Client: My target is an Actinomycetes lipoprotein with a Yx(FWY)xxD motif. Its binding site combines a helical patch, a short strand and nearby loops, and my binder is a nanobody.

Target: MGSTKFSGSRRAIIALSFFAAALVAPSAARAESGVTGHAMTGLAAEQVTVQTRQGPMGTYLTDGQGRSLYLFEADTAGTSTCVDTCAAAWPPVITTGTPQAGSGVTADKLKTVARPDGSMQVVYDSHPLYLFVKDAKAGDTNGQGVNAFGALWWLVAPTGEAITTR

Starting nanobody: QVQLVESGGGMVQPGGSLRLSCAASGFTYKPDEESWVRRAPGKGPEWVSTIKDDGDSTDYADSVKGRFTISRDNAKNTLYLQMNSLKPEDTALYYCAKDEYNETGRDLYWGQGTQVTVSS

Predicted structure:
């Protein structure tokens, strides 16, 4: 069981991003990502249920296993922009059928969007939804307020709004 | 500017060992938290291990406990993952990640990955 320990330390970083990542990535990594996006062990071949959970930051969306769901601020107009390496850190919530609304979730706000690999990502109130790889168990919210891949990541309220408290 | 470059991957037989490295550049401060994550073919990403800035606080996924050891060399600004007793199910692209908390939130830096293949 992985556990996330709380850190009390903070440091200022001089960060000038020299991302050669897009140009240096081997083509083999993309081929494997495409295969990975086709089948997800444990969640593949199932309809996704979106539920709610209460926590210190308020009510936020989870999947049917209680894992926290996030939006990505760089996704505009319902377009999913988190691909490749981004999707390894923030796996998209993939469904094989119509996503189901659990208690407290507004069914009319649930939609899907096709990803470049043809898989269907769950969208809530125009926000494509993601998991966070460092959330080891139900109730973890380690992705809240993370700045990664060019924008911020937030838990999503049942209203569809980002929860921007930290 | 922070850059993370993983290395040390390769092909190895079951039962073998590899040592992964993640070299960081562009900063002199220790990150608050450093992690390894892996993505196996046909599977979703899996967190592997974390080491925190508060000394030698380490944590591991159950699937790797007792076989993998996370460590760092602060003088070289390099994170390591020693992987022993490797199994075919450890085959994956391994990424390093570094977290820095600051007044605007939490910055997460992510590498491009190094491939580990465990097969006969």
């Amino acid at each position: 069981m992985g556990s996330t320990k709380f850190s009390g330390s903070r440091r200022a970083i001089i960060a000038l991003s020299f991302f050669a990542a897009a140009l240096v990535a081997p083509s083999a990594a993309r081929a494997e990502s495409g295969v990975t996006g086709h089948a997800m062990t444990g969640l593949a071949a199932e309809q996704v249920t979106v539920q709610t959970r209460q926590g210190p930051m308020g009510t936020y969306l989870t999947d049917g296993q209680g894992r926290s769901l996030y939006l990505f601020e760089a996704d505009t107009a319902g377009t999913s922009t988190c691909v490749d390496t981004c999707a390894a850190a923030w796996p998209p919530v993939i469904t094989t059928g119509t996503p189901q609304a659990g208690s407290g979730v507004t069914a009319d706000k649930l939609k899907t969007v096709a990803r470049p690999d043809g898989s269907m990502q769950v969208v809530y109130d125009s926000h494509p939804l993601y998991l966070f790889v460092k959330d080891a168990k139900a109730g973890d919210t380690n992705g809240q307020g993370v700045n990664a891949f060019g924008a911020l990541w937030w838990l999503v309220a049942p209203t569809g709004e980002a929860i921007t408290t930290r | 500017q922070v850059q993370l470059v993983e290395s040390g991957g390769g092909m190895v037989q079951p039962g073998g060992s590899l040592r992964l490295s993640c070299a960081a550049s562009g900063f002199t401060y220790k990150p608050d938290e450093e992690s390894w994550v892996r993505r196996a073919p046909g599977k979703g990403p899996e967190w592997v291990s974390t080491i925190k800035d508060d000394g030698d606080s380490t944590d591991y996924a159950d699937s790797v406990k007792g076989r993998f050891t996370i460590s760092r060399d602060n003088a070289k600004n390099t994170l390591y993952l020693q992987m022993n007793s490797l199994k075919p199910e450890d085959t994956a692209l391994y990424y390093c990640a570094k977290d820095e908390y600051n007044e605007t939130g939490r910055d997460l830096y992510w590498g491009q990955g190094t491939q580990v293949t465990v097969s006969s």

Consultant: All structures and binding effects here are computed predictions, not laboratory measurements. Numbering is sequential along each chain, not by an antibody scheme. Every mutation is in the binder, and each mutant is compared with the template, the best design so far.

Client: D32 in CDR1 has no steady contact. R106 in CDR3 touches target V146, hydrogen-bonds to the backbones of target N142 and N147, and lies near target K134. Does D32Y+R106H make the binder stick better?

Consultant: Yes, predicted binding improves greatly, and this becomes the template. The pose shifts, Y32 makes no steady contact, and H106 keeps the V146 and N147 contacts. Removing a positive charge beside K134 plausibly helps, though neither mutation is tested alone.

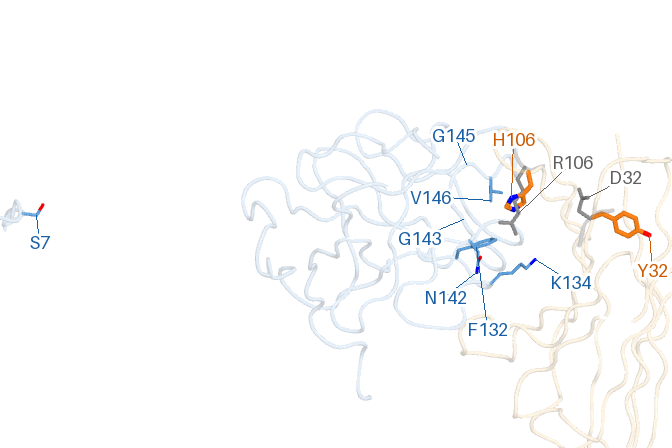
D32Y+R106H with target K134, N142 and V146; old side chains are gray, new ones orange and target residues blue. Dashes in these pictures mark polar contacts in a single prediction; some don't hold up in repeat predictions, and the text doesn't count them.

Client: Y101 in CDR3 has no steady contact in this template. Is Y101L expected to enhance or reduce affinity?

Consultant: It is expected to reduce it sharply. Leucine makes no lasting contact either, and the pose moves. The contacts don't explain the loss.

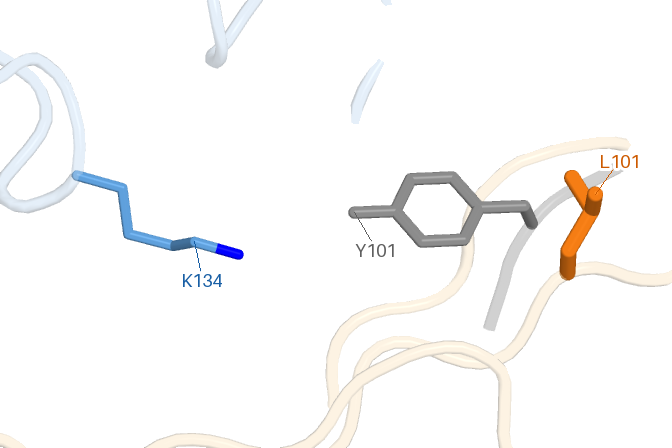
Y101L with target K134.

Client: S35 in CDR1 grazes target K134. Does S35P give the target a stronger partner?

Consultant: No, a far weaker one is predicted, with no reliable pose. Proline lacks a backbone NH and restricts the chain, so it may distort the nanobody locally.

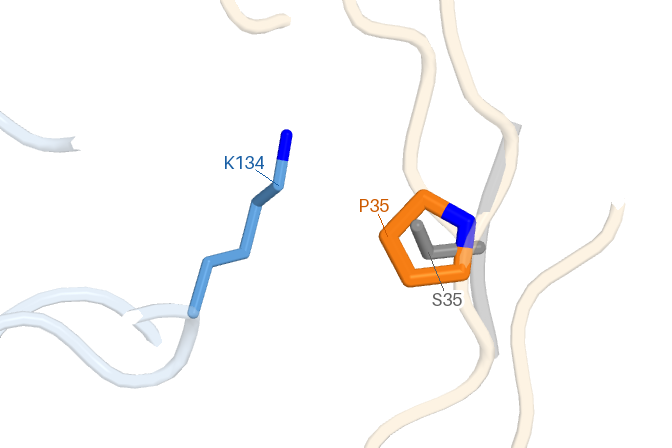
S35P with target K134.

Client: E100 in CDR3 makes no consistent contact. What does E100V do to binding?

Consultant: Modelled binding becomes stronger, and V100 joins the template. Valine makes no consistent contact either, so the benefit may be indirect, perhaps through loop shape.

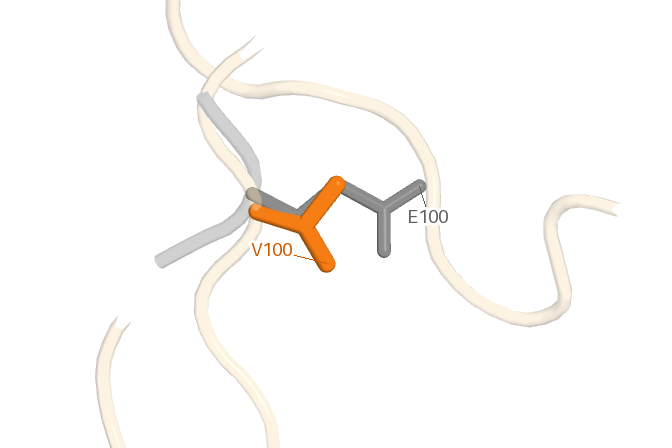
E100V, with no target residue close enough to draw.

Client: L108 in CDR3 rests against target F132, V146 and A148, and shares a backbone hydrogen bond with target N147. Is L108I favourable?

Consultant: No, it is predicted to be very unfavourable. Isoleucine loses A148 and the pose shifts. Binder D107 gains packing against N147, but binder P45 loses target V133, and binder W110 loses target T85 and A88. Branching next to the backbone may fit poorly here.

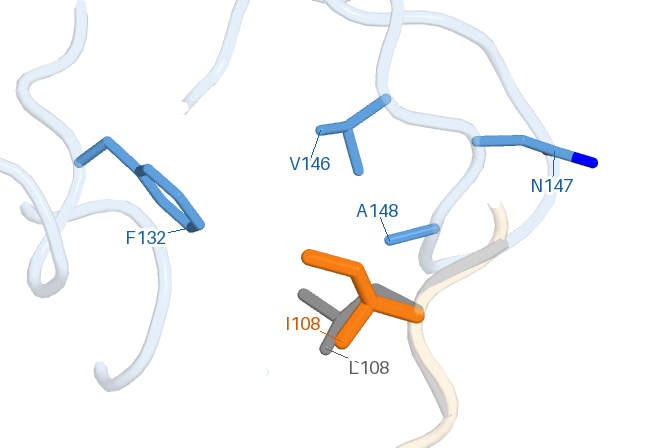
L108I with target F132, V146 and A148, the old binder laid onto the new pose.

Client: H106 and L108 both touch target V146 and pair with the backbone of target N147. Does H106Q+L108H improve binding?

Consultant: No, predicted binding is much worse, and no dependable pose emerges. Changing both residues may disrupt the pairing with the target strand, but the blame can't be divided.

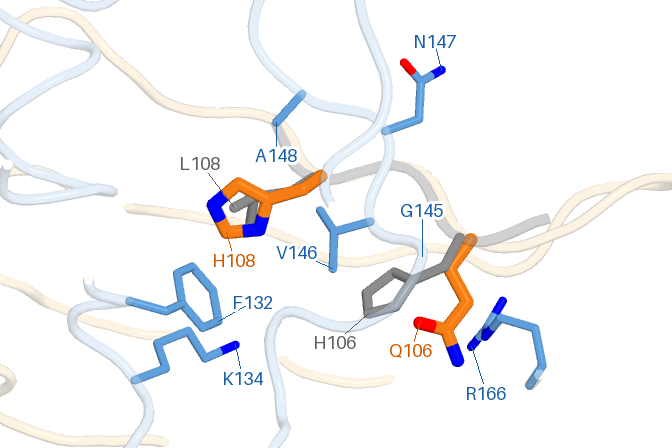
H106Q+L108H laid onto the earlier pose, with target F132, V146 and N147.

Client: L108 lies against the ring of target F132. Would L108F enhance or reduce affinity?

Consultant: A large reduction is expected. Phenylalanine keeps leucine's contacts and reaches target K134, but the pose changes: binder R39 and P45 lose target A88, and binder Y95 loses target T85. The larger side chain may lever the framework away from the helix.

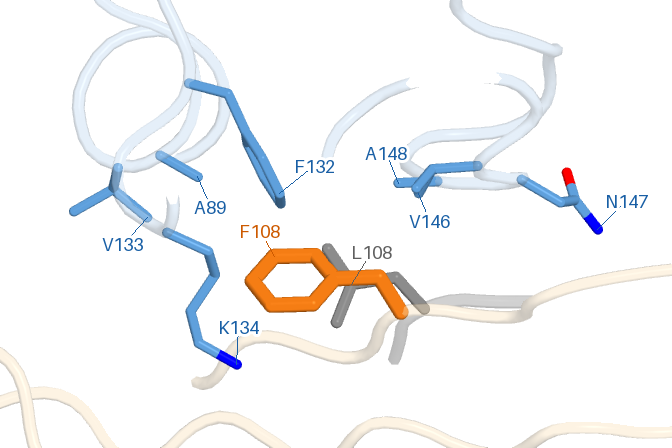
L108F with target F132, K134, V146 and A148.

Client: S35 only brushes target K134. Does S35Q make a stronger partner?

Consultant: No, a much weaker one in the predictions. Glutamine presses against K134 and the binder shifts, suggesting that the longer side chain crowds the lysine.

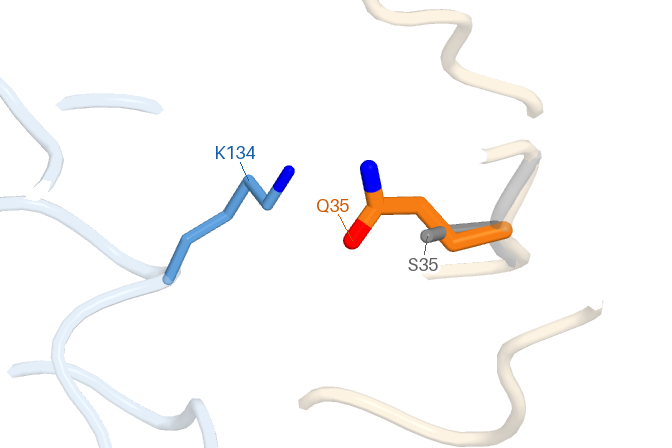
S35Q with target K134, the old binder laid onto the new pose.

Client: With S35 beside target K134 and H106 against target V146, what follows from S35P+H106R?

Consultant: Computed binding becomes far weaker, without a reliable pose. S35P does that alone, so the effect of restoring arginine can't be read from this pair.

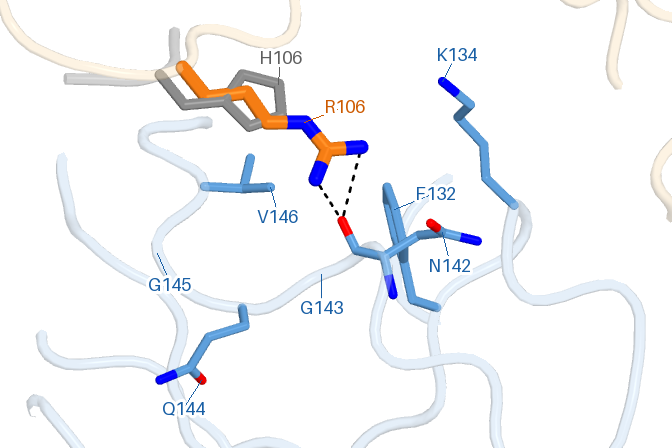
H106R with target K134, N142 and V146.

Client: E33 in CDR1 forms a salt bridge with target K134. Is E33D a favourable change?

Consultant: No, it is predicted to be unfavourable. Aspartate keeps the charge but hardly reaches K134, probably because it is one carbon shorter.

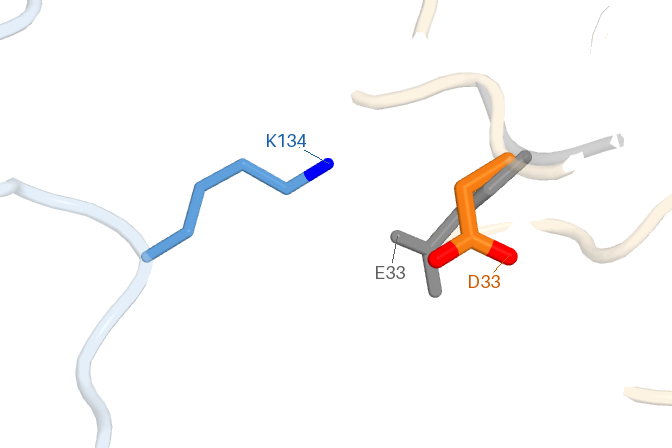
E33D with target K134, the old binder laid onto the new pose.

Client: L108 spans target F132, V146 and A148. Does L108V make the binder stick better?

Consultant: No, modelled binding is far worse, and the pose is uncertain. Valine is shorter and branches early, like isoleucine, so being hydrophobic appears insufficient here.

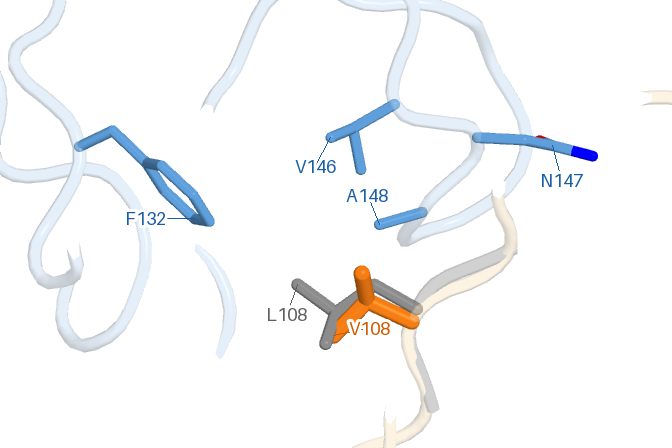
L108V with target F132, V146 and A148.

Client: Y101 still has no steady contact now that V100 is its neighbour. Is Y101L enhancing or reducing on this template?

Consultant: It is again expected to be strongly reducing. The pose moves, and leucine finds no lasting contact. Tyrosine may support the shape of CDR3, though the contacts can't show that.

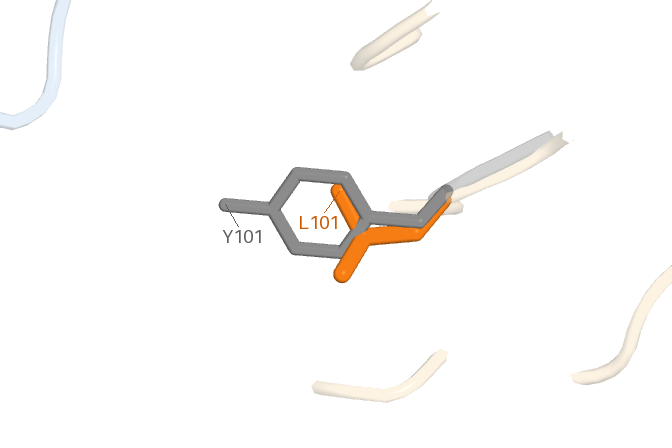
Y101L, the old binder laid onto the new pose, with no target residue close enough to draw.

Client: D99 in CDR3 forms a salt bridge with target K134, while Y101 has no regular partner. Does D99M+Y101R make a stronger binder?

Consultant: No, a far weaker one is predicted. M99 only skims target K134, N142 and V146, R101 makes no steady contact, and binder L108 loses V146 as the pose shifts. The missing salt bridge is a plausible cause, but replacing Y101 could also matter.

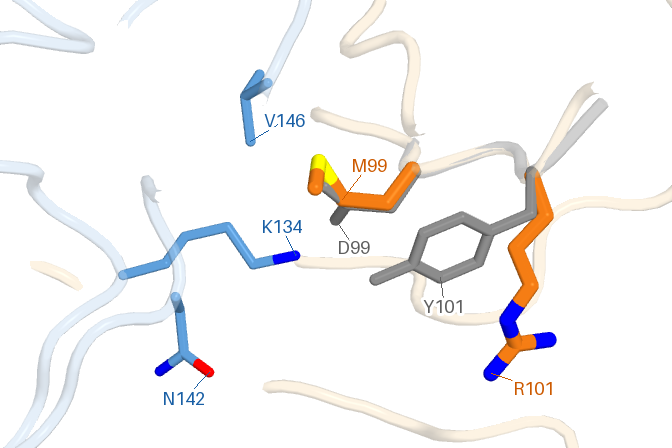
D99M+Y101R with target K134, N142 and V146, the old binder laid onto the new pose.

Client: What is the consequence of D99Y, which changes only that partner of target K134?

Consultant: Predicted binding becomes much weaker, with no trustworthy pose. Tyrosine removes the negative charge and adds bulk, and either could hurt beside the lysine.

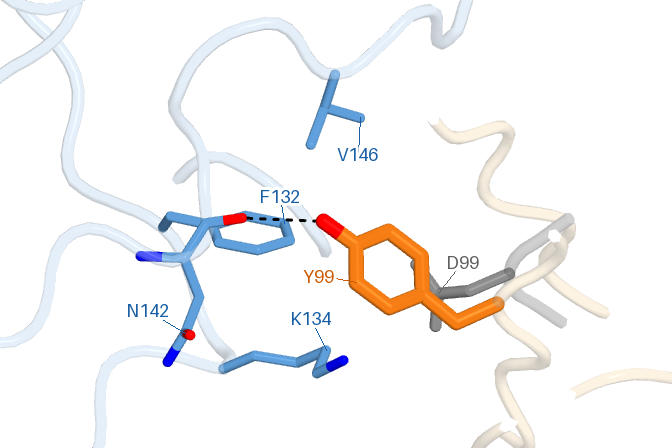
D99Y with target F132, K134, N142 and V146.

Client: D107 in CDR3 hydrogen-bonds to target N147. Is D107A favourable?

Consultant: It is predicted to be about neutral, so the template stays. Alanine scarcely touches N147, the pose shifts, and binder L108 loses target V146. The aspartate's hydrogen bond seems dispensable.

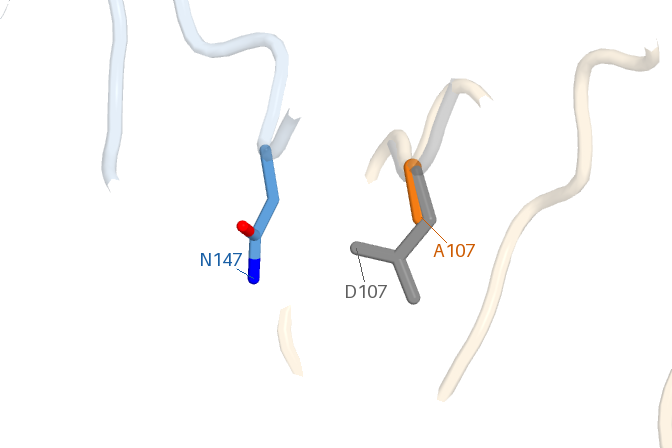
D107A with target N147, the old binder laid onto the new pose.

Client: L108 sits among the nonpolar target residues F132, V146 and A148. Does L108E improve binding?

Consultant: Yes, predicted binding improves, and E108 enters the template. Glutamate keeps F132 and the backbone bond to target N147, and adds a salt bridge to target K134. It gives up V146 and A148, and in the shifted pose binder P45 loses target V133 and binder W110 loses target A88. The new charge pair probably outweighs that lost packing.

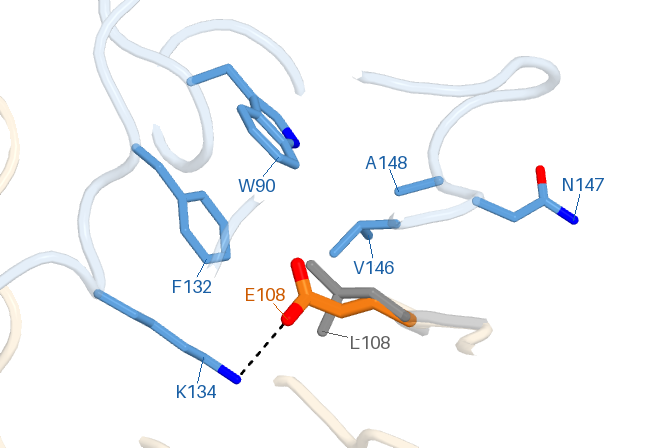
L108E with target F132, K134, V146 and N147.

Client: D107 still hydrogen-bonds to target N147. Should D107H enhance or reduce affinity?

Consultant: It is expected to do neither, so D107 stays. Histidine leans against N147 in a shifted pose. Together with the alanine mutant, this suggests a tolerant position.

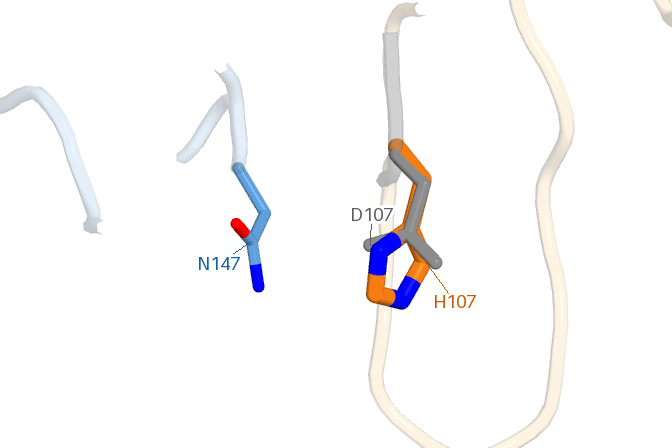
D107H with target N147, the old binder laid onto the new pose.

Client: S35 remains in faint contact with target K134. Does S35D give the target a stronger partner?

Consultant: No, a roughly equivalent one is predicted, and S35 stays. Aspartate packs against K134 and forms a salt bridge, but the pose moves and binder W47 loses target V133. With binder D99 and E108 already pairing with that lysine, another acid may add little.

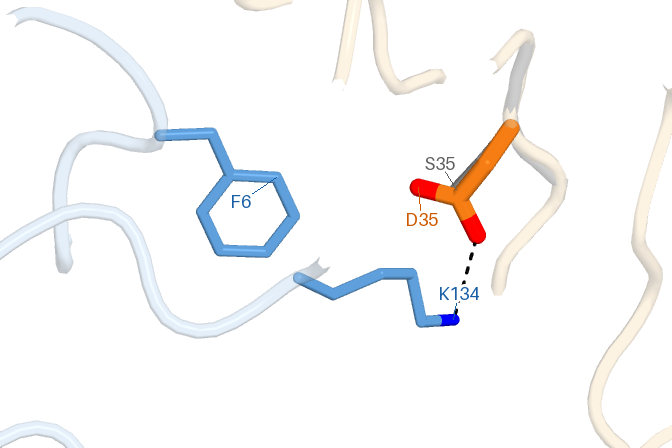
S35D with target F6 and K134, the old binder laid onto the new pose.

Client: Which design is best overall?

Consultant: The one carrying D32Y+E100V+R106H+L108E. It has a confidently modelled interface and is predicted to bind far better than the start.

Final nanobody: QVQLVESGGGMVQPGGSLRLSCAASGFTYKPYEESWVRRAPGKGPEWVSTIKDDGDSTDYADSVKGRFTISRDNAKNTLYLQMNSLKPEDTALYYCAKDVYNETGHDEYWGQGTQVTVSS

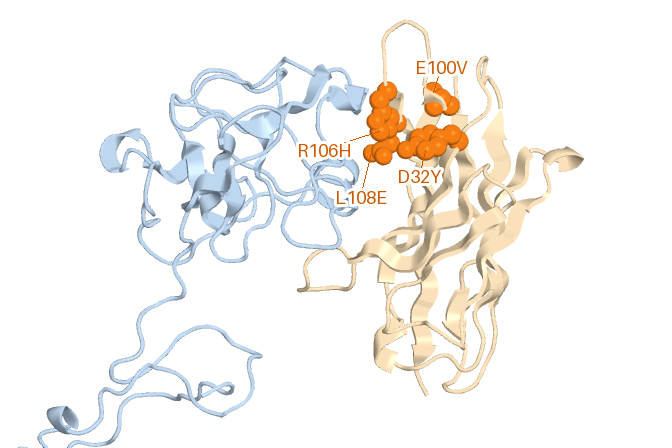
The final complex, with the target pale blue, the binder pale orange and side chains that differ from the start as orange spheres.

Client: What does this target want from a binder?

Consultant: The predictions favour acids that can reach target K134, here binder D99 and E108, and probably no positive charge nearby. At binder position 33 they prefer glutamate to aspartate, although its salt bridge is not among the final contacts.

The favoured design also pairs the backbones of binder H106 and E108 with target N147, while their side chains rest on target V146 and F132, respectively. The framework supplies the remaining surface: binder V37 and W47 cover target V133, binder R39, P45 and Y95 meet the helical patch, and binder W110 lies on target A89 and F149.

In the binder, the predictions favour valine over glutamate at 100 and tyrosine over leucine at 101, despite their lack of steady contacts. Position 35 suits a short serine or aspartate, and 107 is permissive. They argue against proline or glutamine at 35, losing the acid at 99, and isoleucine, valine or phenylalanine at 108.